Interviewer: One arginine stands out on this target, sitting right beside a loop rich in acidic residues, so a binder has both charges to satisfy at once. The target is an IrrE N-terminal-like domain-containing protein from Polaromonas naphthalenivorans, and the binder is a 64-residue minibinder.
Target sequence: MPLTRRQPGSGPELSRRIAMSTQQVFNFLALAGLPVCWVDGASGFVPGVRILNGVLAIDPRKALASDVLHEAGHLCVVPGRFRHLMGEDVDAGVQAMLAQCRHLDPDDPLMVQVMQSGECEATAWSWAAGMHLGLDPQIIIENASFEGTGAQLRLALKMGHHFGVHGPTSGPVFPHLRRWLQTH
Starting binder sequence: MTETERLVKAIIEDHKKNRELFKKLYRKATSDEEKDKLIASFMKNTKEVPSLIYNLIKKEAEEQ

A model of the two together, with the target as the first chain:
């Protein structure tokens, strides 16, 4: 099963915290300038969240903060000038961006950013953004995520082994977030 | 340094070497088709790095 599938929250208190967390995430993204909107019935690869032409549509009743953060991660790690190329097929979006960059030197910051815009970078972005917001780690990455290995993923992210290496893989999310804010 | 930490470091260093090779080949490439092939090969290899690291961390956790 894909690691993006999530298990529903257990009990009313967690469900209320998830709903409040989704509002908190939405407000953060909107204030940061990401094109986000509430859309009843929005859905895509994950329930309650859809990417269309670089815009993040979020169903206020269905969307979980973890899914909003992860899909926002795909939009935030790519260059703003190319964000409109992103849709539900993230790989196709990145390929369209690479076609715009193929003439650039491989050390050009734009080329580097596009080439480092995969699932692991989106996940690292979502983790750092969620931690920045003070969210419960299990709301950011649920235990059931990644075929039941969400806790191990959170440990790897805390240790920095997967995403704390500066250079050709991914780095800490705050440089990505700061860079994104600076282009607006 | 634990065995897991040592193996993770080795995976990261190998990726760095692969990236340097990619950059050399990309700078020599003269056609869009060659560039696209180089990008595709490098991106495929890069996607495997997180899985290798996750599997090592998962195995260590299961052994404790």
């Amino acid at each position: 099963m894909p690691l993006t599938r999530r298990q529903p929250g257990s009990g009313p208190e967690l469900s209320r915290r998830i709903a409040m967390s989704t509002q908190q995430v939405f407000n953060f993204l909107a204030l940061a300038g990401l094109p986000v909107c509430w859309v009843d019935g929005a859905s895509g690869f994950v329930p309650g969240v859809r990417i269309l032409n670089g815009v993040l549509a979020i169903d206020p009743r269905k969307a979980l903060a973890s899914d909003v953060l992860h899909e926002a991660g795909h939009l935030c790690v790519v260059p703003g000038r190319f964000r409109h190329l992103m849709g539900e097929d993230v790989d196709a979006g990145v390929q369209a961006m690479l076609a715009q960059c193929r003439h650039l030197d491989p050390d050009d910051p734009l080329m580097v950013q596009v080439m480092q815009s995969g699932e692991c970078e989106a996940t690292a972005w979502s983790w750092a953004a969620g931690m920045h917001l003070g969210l419960d780690p299990q709301i950011i990455i649920e235990n059931a995520s990644f075929e039941g290995t969400g806790a191990q993923l959170r440990l790897a992210l805390k240790m920095g082994h997967h995403f704390g290496v500066h250079g050709p893989t991914s780095g800490p999310v705050f440089p990505h977030l700061r860079r994104w804010l600076q282009t607006h | 340094m634990t065995e897991t930490e040592r193996l993770v470091k080795a995976i990261i260093e190998d990726h760095k070497k692969n990236r340097e090779l990619f950059k050399k080949l990309y700078r020599k490439a003269t056609s869009d088709e060659e560039k696209d092939k180089l990008i595709a090969s490098f991106m495929k290899n890069t996607k495997e790095v997180p899985s290798l690291i996750y599997n090592l961390i998962k195995k260590e956790a299961e052994e404790q």
How does the starting design meet that site?

Designer: The arginine is the target's Arg102. In the model, Asp32 and Asp36 on the binder's second helix form salt bridges with it. On the first helix, Arg27 pairs with the target's Asp105 and Asp107, and Lys23 also pairs with Asp107. Beyond the charges, binder residues Phe22, Ile39, Phe42 and Met43 pack on the target's Met115, while Tyr54 and Ile57 reach its Ala156. The structures are computed, and every verdict on binding comes from scoring a predicted interface, not from an experiment.

Interviewer: The first mutant puts valine in place of Met43, a second-helix residue packing on the target's Met115. Is binding predicted to be better after that substitution, or not?

Designer: Not better; it is predicted to be about the same, so the baseline stays as it was. Val43 only grazes Met115, while the binder's Lys35 gains a hydrogen bond to the backbone of Arg102. Valine is smaller but still nonpolar, which may be why little changes.

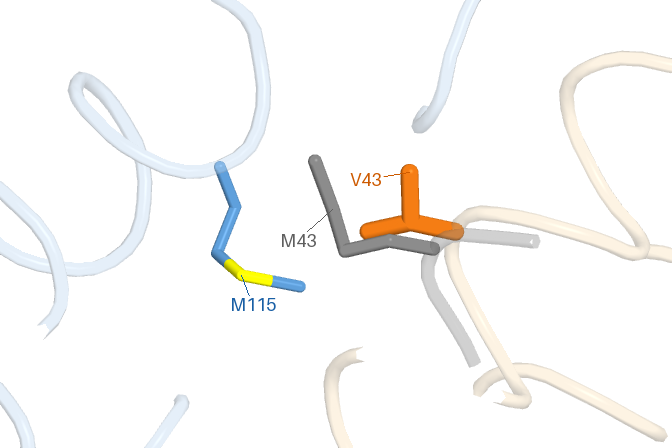
Valine in place of the binder's Met43, with the target's Met115; the old side chain is gray, the new one orange and the target's residues blue. These views use one predicted model apiece and draw its polar contacts as dashes; a bond that most other predictions lack is treated as absent in the text.

Interviewer: Assume glutamine in place of Arg27 and glutamate in place of Asp32 were introduced together. Arg27 bridges the target's Asp105 and Asp107 and packs on Pro106; Asp32 bridges Arg102. Is binding predicted to drop?

Designer: Yes, and by a large margin. The baseline stands. The model gives no trustworthy placement for this mutant, so its new contacts can't be read. Glutamine has no charge to offer the two aspartates, a likely cost, whereas glutamate keeps the charge of Asp32. The two effects can't be separated here.

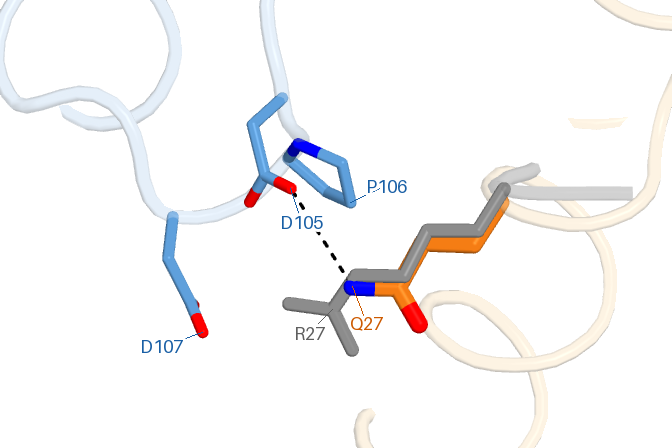
Glutamine in place of the binder's Arg27, near the target's Asp105, Pro106 and Asp107.

Interviewer: Now three first-helix substitutions: threonine in place of Ile12, which packs on the target's Val165; leucine in place of His15, which just brushes Pro168; and glutamate in place of Arg27, with its bridges to Asp105 and Asp107. What is your best estimate: does this strengthen, weaken or preserve binding?

Designer: It weakens binding, by this estimate, and the baseline is kept. Glu27 still packs on Pro106 but now sits near Asp105, and two negative charges repel, which probably hurts. Thr12 and Leu15 make only glancing contacts. The binder's Val8 loses the target's His161, although Arg19, Tyr54 and Ile57 each gain a contact.

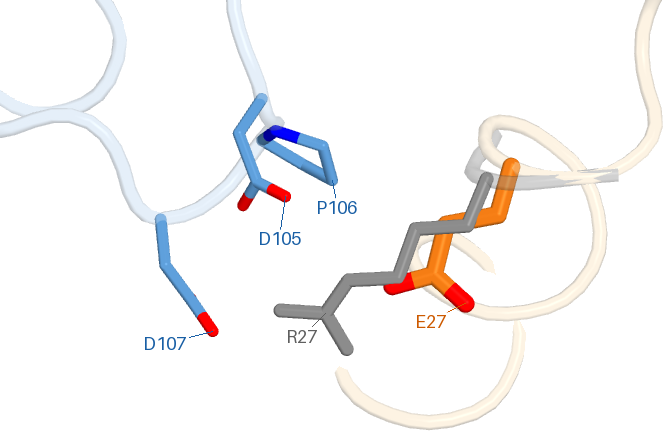
Glutamate in place of the binder's Arg27, near the target's Asp105, Pro106 and Asp107.

Interviewer: The next mutant combines tryptophan in place of Phe22, methionine in place of Tyr26 and methionine in place of Arg27. Phe22 packs on the target's Met115; Tyr26 hydrogen-bonds to the backbone of Arg102 and packs on Pro106 and Met111; Arg27 holds the two aspartates. Would you classify the predicted effect on affinity as enhancing, neutral or detrimental?

Designer: Detrimental, and strongly so in the prediction. The baseline doesn't change. Again the modelled placement is too uncertain to read contacts from. Methionine can replace neither the charge of Arg27 nor the hydroxyl of Tyr26, so lost polar contacts are a plausible cause, but tryptophan's share is unknown.

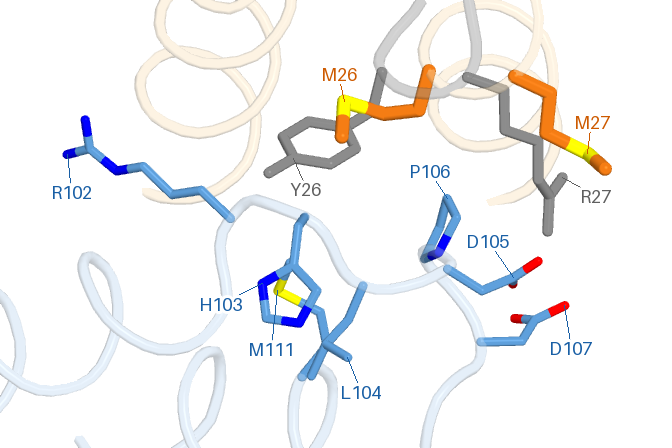
Methionine in place of the binder's Tyr26 and Arg27, with the target's Arg102 to Asp107 and Met111.

Interviewer: Toward the end of the second helix, take tyrosine in place of Glu60, a residue with no steady contact to the target. Is this mutant predicted to lose affinity?

Designer: No, it is predicted to gain affinity. Tyr60 is carried forward into the baseline. Yet it makes no steady contact with the target either, so the contacts don't explain the gain.

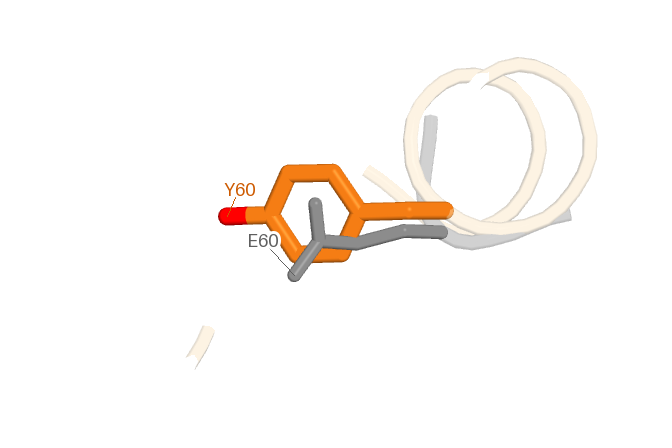
Tyrosine in place of the binder's Glu60, with no target residue close enough to be drawn.

Interviewer: With Tyr60 in place, consider glutamine for Arg19, glutamine for Lys23 and arginine for Lys47. Arg19 hydrogen-bonds to the backbone of the target's Pro106 and bridges Asp107; Lys23 packs on both and also bridges Asp107; Lys47 bridges Asp91. Is binding predicted to be better afterwards, or not?

Designer: Not better; it is predicted to be worse, and the baseline holds. Gln23 keeps Pro106 and a hydrogen bond to Asp107, but Gln19 only brushes Gln116 and Val165, and Arg47 holds nothing steadily. Removing two positive charges facing Asp107 may be the main cost, though the three substitutions came together.

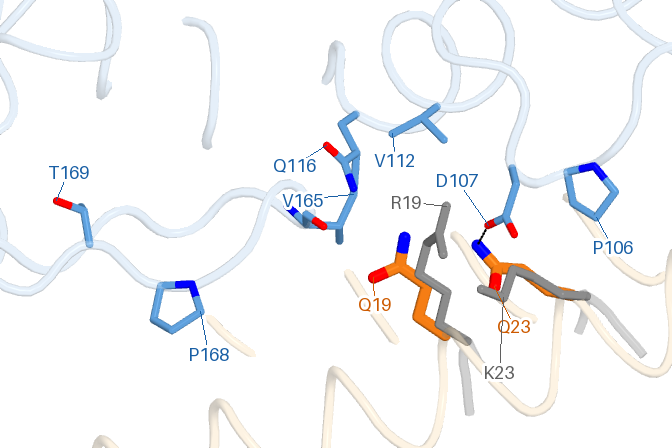
Glutamine in place of the binder's Arg19 and Lys23, near target residues including Pro106, Asp107 and Gln116.

Interviewer: Assume phenylalanine in place of Ile12 and isoleucine in place of Arg27 were introduced. In the current baseline Ile12 packs on the target's Phe163 and Pro168, and Arg27 still bridges Asp105 and Asp107. Is binding predicted to drop?

Designer: Yes, it is predicted to drop, so neither substitution is kept. Phe12 holds on to Phe163 but loses Pro168. Ile27 still packs on Pro106, but an uncharged side chain can't pair with the aspartates, and that is probably part of the loss.

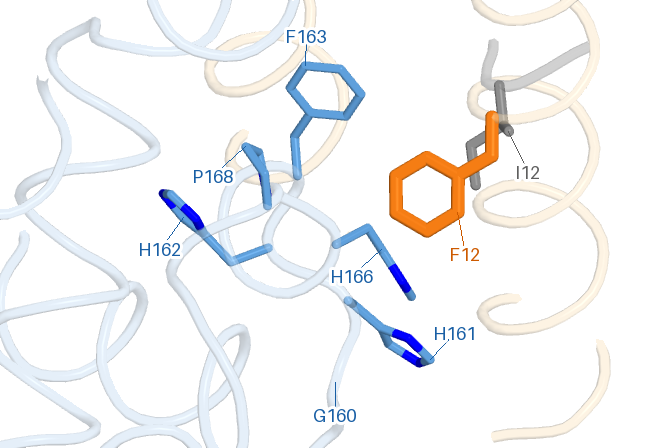
Phenylalanine in place of the binder's Ile12, near target residues including Phe163, His166 and Pro168.

Interviewer: Here are leucine in place of Phe22, leucine in place of Met43 and serine in place of Ala61. The first two residues pack on the target's Met115, and Ala61 lightly touches Leu155. Your best estimate: is binding strengthened, weakened or preserved?

Designer: Weakened, by this estimate. The baseline remains. Leu22 has no steady contact, Leu43 packs on Gln95 instead of Met115, and Ser61 brushes Gln152. Arg19 and Lys23 also lose contacts with Asp107. Leucine is smaller than phenylalanine and not aromatic, so position 22 may matter, but nothing isolates it.

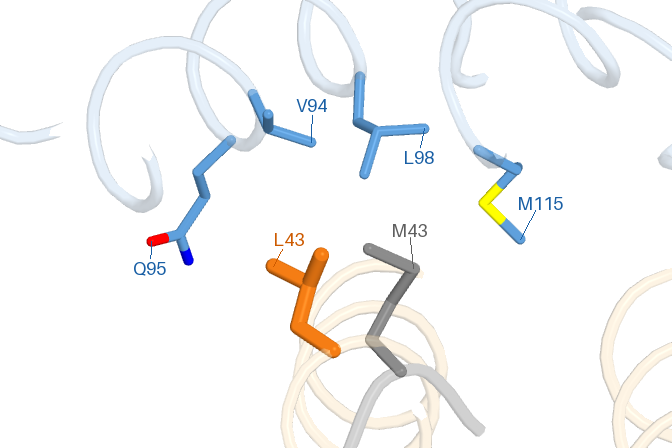
Leucine in place of the binder's Met43, near the target's Val94, Gln95, Leu98 and Met115.

Interviewer: Next, phenylalanine in place of Tyr26, glutamine in place of Pro50 and threonine in place of Ile53. Tyr26 has its hydrogen bond to the backbone of Arg102, Pro50 packs on the target's Cys120, and Ile53 packs on Phe163. Enhancing, neutral or detrimental for predicted affinity?

Designer: Neutral, as predicted, and the baseline is unchanged. The binder shifts on the target. Phe26 can't make the side-chain hydrogen bond but packs on Arg102, Pro106 and Met111; Gln50 packs on Glu119, and Thr53 stays on Phe163. Asp32 loses its bridge to Arg102 and Arg19 its bridge to Asp107, while Phe22, Lys35 and Phe42 gain contacts. Gains and losses may roughly cancel.

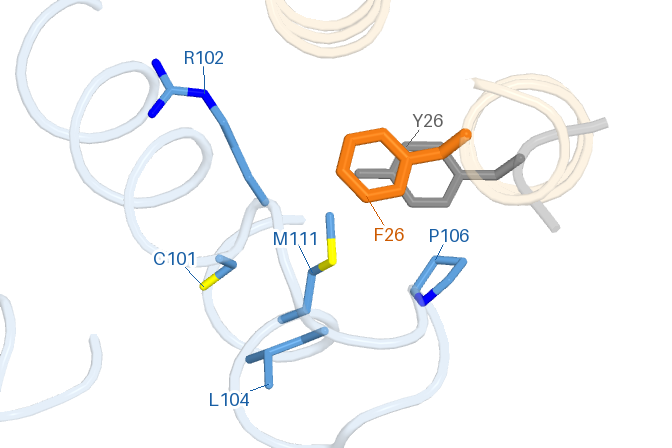
Phenylalanine in place of the binder's Tyr26, near target residues including Arg102, Pro106 and Met111.

Interviewer: Take serine in place of Ile12, glutamine in place of Arg19 and arginine in place of Lys23. Ile12 packs on the target's Phe163 and Pro168, and the other two both bridge Asp107. Does this mutant lose predicted affinity?

Designer: Yes, affinity is predicted to be lost, and the baseline stays. Arg23 preserves the bridge to Asp107 and the packing on Pro106. Gln19 makes only light contacts, and Ser12 makes none that last. A small polar side chain suits the greasy Phe163 poorly, which may contribute.

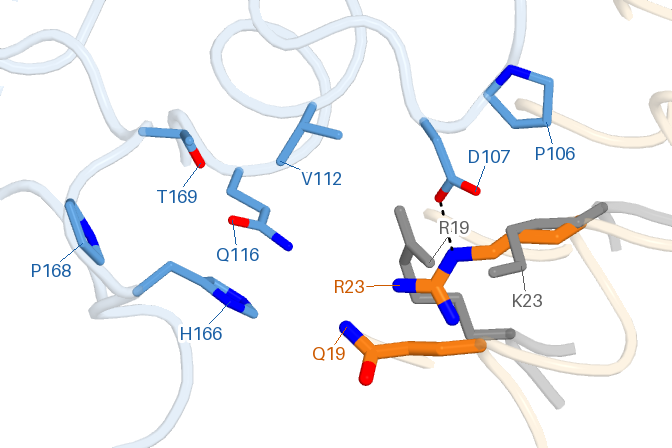
Glutamine in place of the binder's Arg19 and arginine in place of Lys23, near target residues including Pro106 and Asp107.

Interviewer: Now isoleucine replaces Val8, which packs on the target's Phe163, and phenylalanine replaces Arg19, with its contacts to Pro106 and Asp107. Is binding predicted to be better, or not?

Designer: Not better; it is predicted to be about level, so the baseline is retained. Ile8 packs on His161, and Phe19 barely meets Gln116. Uncharged phenylalanine gives up the bridge to Asp107, and the contacts don't show what makes up for it.

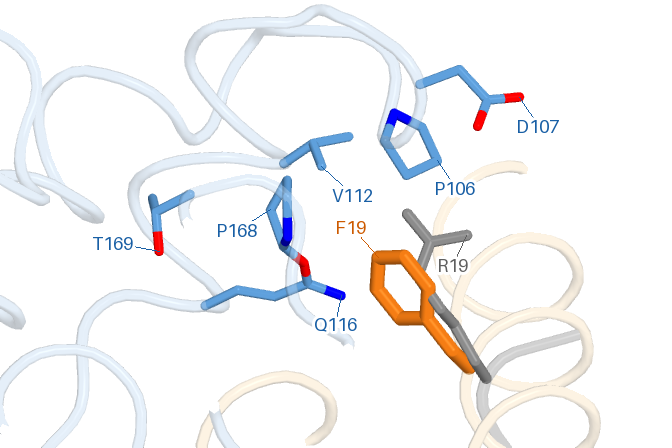
Phenylalanine in place of the binder's Arg19, near target residues including Pro106, Asp107 and Gln116.

Interviewer: Assume glutamine in place of Phe42, which packs on the target's Met115, and alanine in place of Pro50, which packs on Cys120. Is binding predicted to drop?

Designer: No, it is predicted to rise. Gln42 and Ala50 both join the baseline. Gln42 still packs on Met115, and Ala50 packs on Val165. Meanwhile Arg19 loses its bridge to Asp107 and Lys47 its bridge to Asp91, so the contacts don't account for the gain, nor say which substitution brings it.

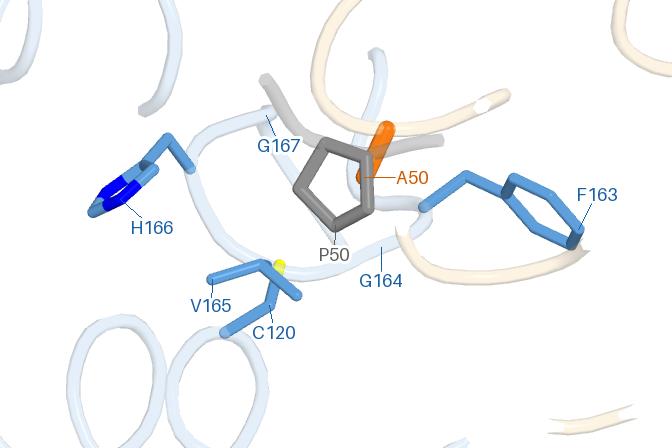
Alanine in place of the binder's Pro50, near target residues including Cys120, Phe163 and Val165.

Interviewer: A single substitution now: methionine in place of Tyr54, which hydrogen-bonds to both the side chain and the backbone of the target's Thr149 and packs on Leu153. Would you estimate that it strengthens, weakens or preserves binding?

Designer: It preserves binding, by this estimate, so the baseline keeps Tyr54. Met54 can't replace the tyrosine's hydrogen bonds, but it packs on Ala156 and Leu157, and that nonpolar contact may compensate.

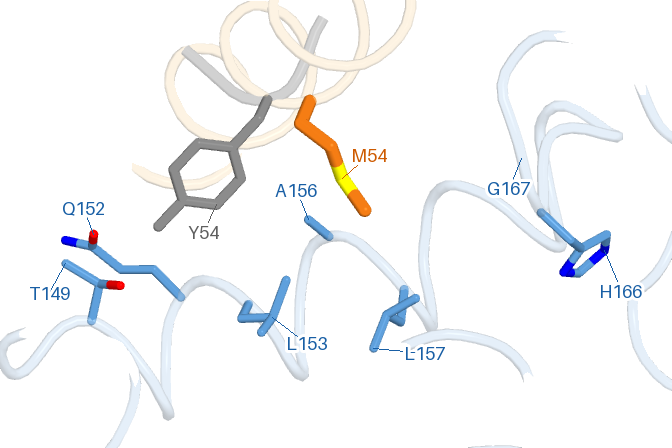
Methionine in place of the binder's Tyr54, near target residues including Thr149, Leu153, Ala156 and Leu157.

Interviewer: What about aspartate in place of Asn45 and glutamate in place of Lys47, neither of which steadily touches the target in the current baseline? Enhancing, neutral or detrimental?

Designer: Neutral, by prediction, and the baseline is left alone. The two new acidic residues have no steady contact either, which fits the lack of effect.

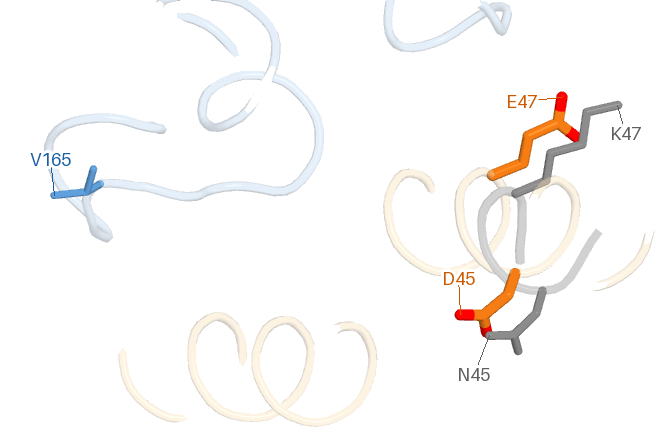
Glutamate in place of the binder's Lys47 and aspartate in place of Asn45, near the target's Val165.

Interviewer: Suppose those same two substitutions are combined with methionine in place of Tyr54, giving up the hydrogen bonds to Thr149. Does this mutant lose predicted affinity?

Designer: No, affinity is predicted to be preserved, and the baseline doesn't move. Met54 packs on Gln152 and Leu153, and the acidic pair still touches nothing steadily. Ile57 gains His161, while Met43 loses Leu98. Nonpolar packing by Met54 may again offset the lost hydrogen bonds.

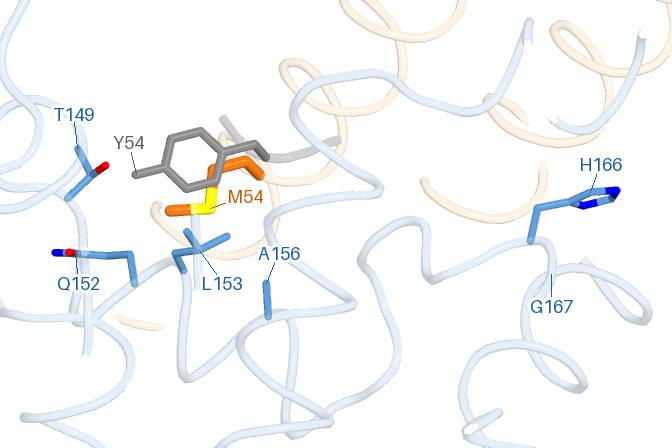
Methionine in place of the binder's Tyr54, near target residues including Thr149, Gln152, Leu153 and Ala156.

Interviewer: Now methionine in place of Tyr54 is joined by leucine in place of Met43, which packs on the target's Leu98 and Met115, and serine in place of Val49, which has no steady contact. Is binding predicted to be better, or not?

Designer: Better, yes, in the prediction, and all three substitutions enter the baseline. Leu43 keeps Met115, Ser49 packs on Phe163, and Met54 packs on Gln152, Leu153 and Ala156. Thr46 and Ala50 also reach Phe163, and Ile53 reaches His161. This fuller packing around Phe163 may help, but no single substitution can take the credit.

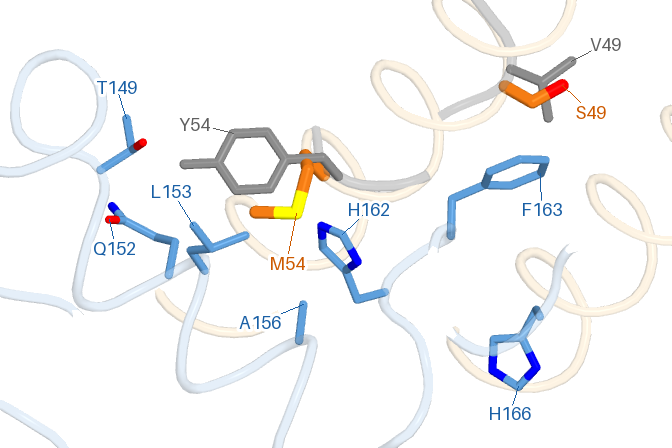
Methionine in place of the binder's Tyr54 and serine in place of Val49, near target residues including Gln152, Ala156 and Phe163.

Interviewer: Which design is the overall best, then?

Designer: It is this last baseline, predicted to bind far better than the start. It carries Gln42, Leu43, Ser49, Ala50, Met54 and Tyr60.
Final binder sequence: MTETERLVKAIIEDHKKNRELFKKLYRKATSDEEKDKLIASQLKNTKESASLIMNLIKKYAEEQ
In its model, Tyr60 packs on the target's Leu155 and Met159.

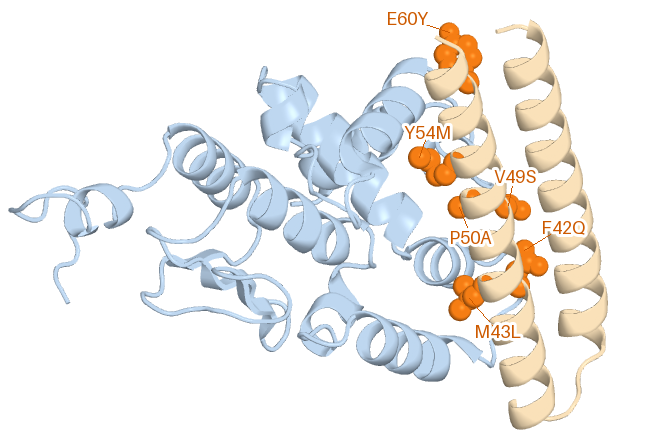
The whole final complex, target in pale blue and binder in pale orange, with the side chains that differ from the start as orange spheres.

Interviewer: So what does this target want from a binder?

Designer: The predictions favor positive charge facing the target's Asp105 and Asp107. Arg27 is the clearest case: glutamine, glutamate, methionine and isoleucine there all come out worse, though always alongside other substitutions. Avoid an acidic residue at that spot. Lys23 seems to play a similar part, while Arg19 is less certain, since phenylalanine there is tolerated.

Opposite Arg102, acidic side chains at positions 32 and 36 fit the charge, although position 36 is never varied and position 32 only once, in company. Tyr26 adds a hydrogen bond, but phenylalanine can stand in within a neutral mutant.

Around Met115, the models favor keeping Phe22, since tryptophan and leucine both appear in weaker mutants. Position 43 accepts several nonpolar side chains. Ile12 suits the greasy patch at Phe163, and threonine, phenylalanine and serine there all accompany losses.

The second helix is more forgiving. Methionine at 54 is neutral by itself and part of the best design, and a small alanine at 50 sits in a favorable pair. Tyrosine at 60 is the one gain that belongs to a single substitution.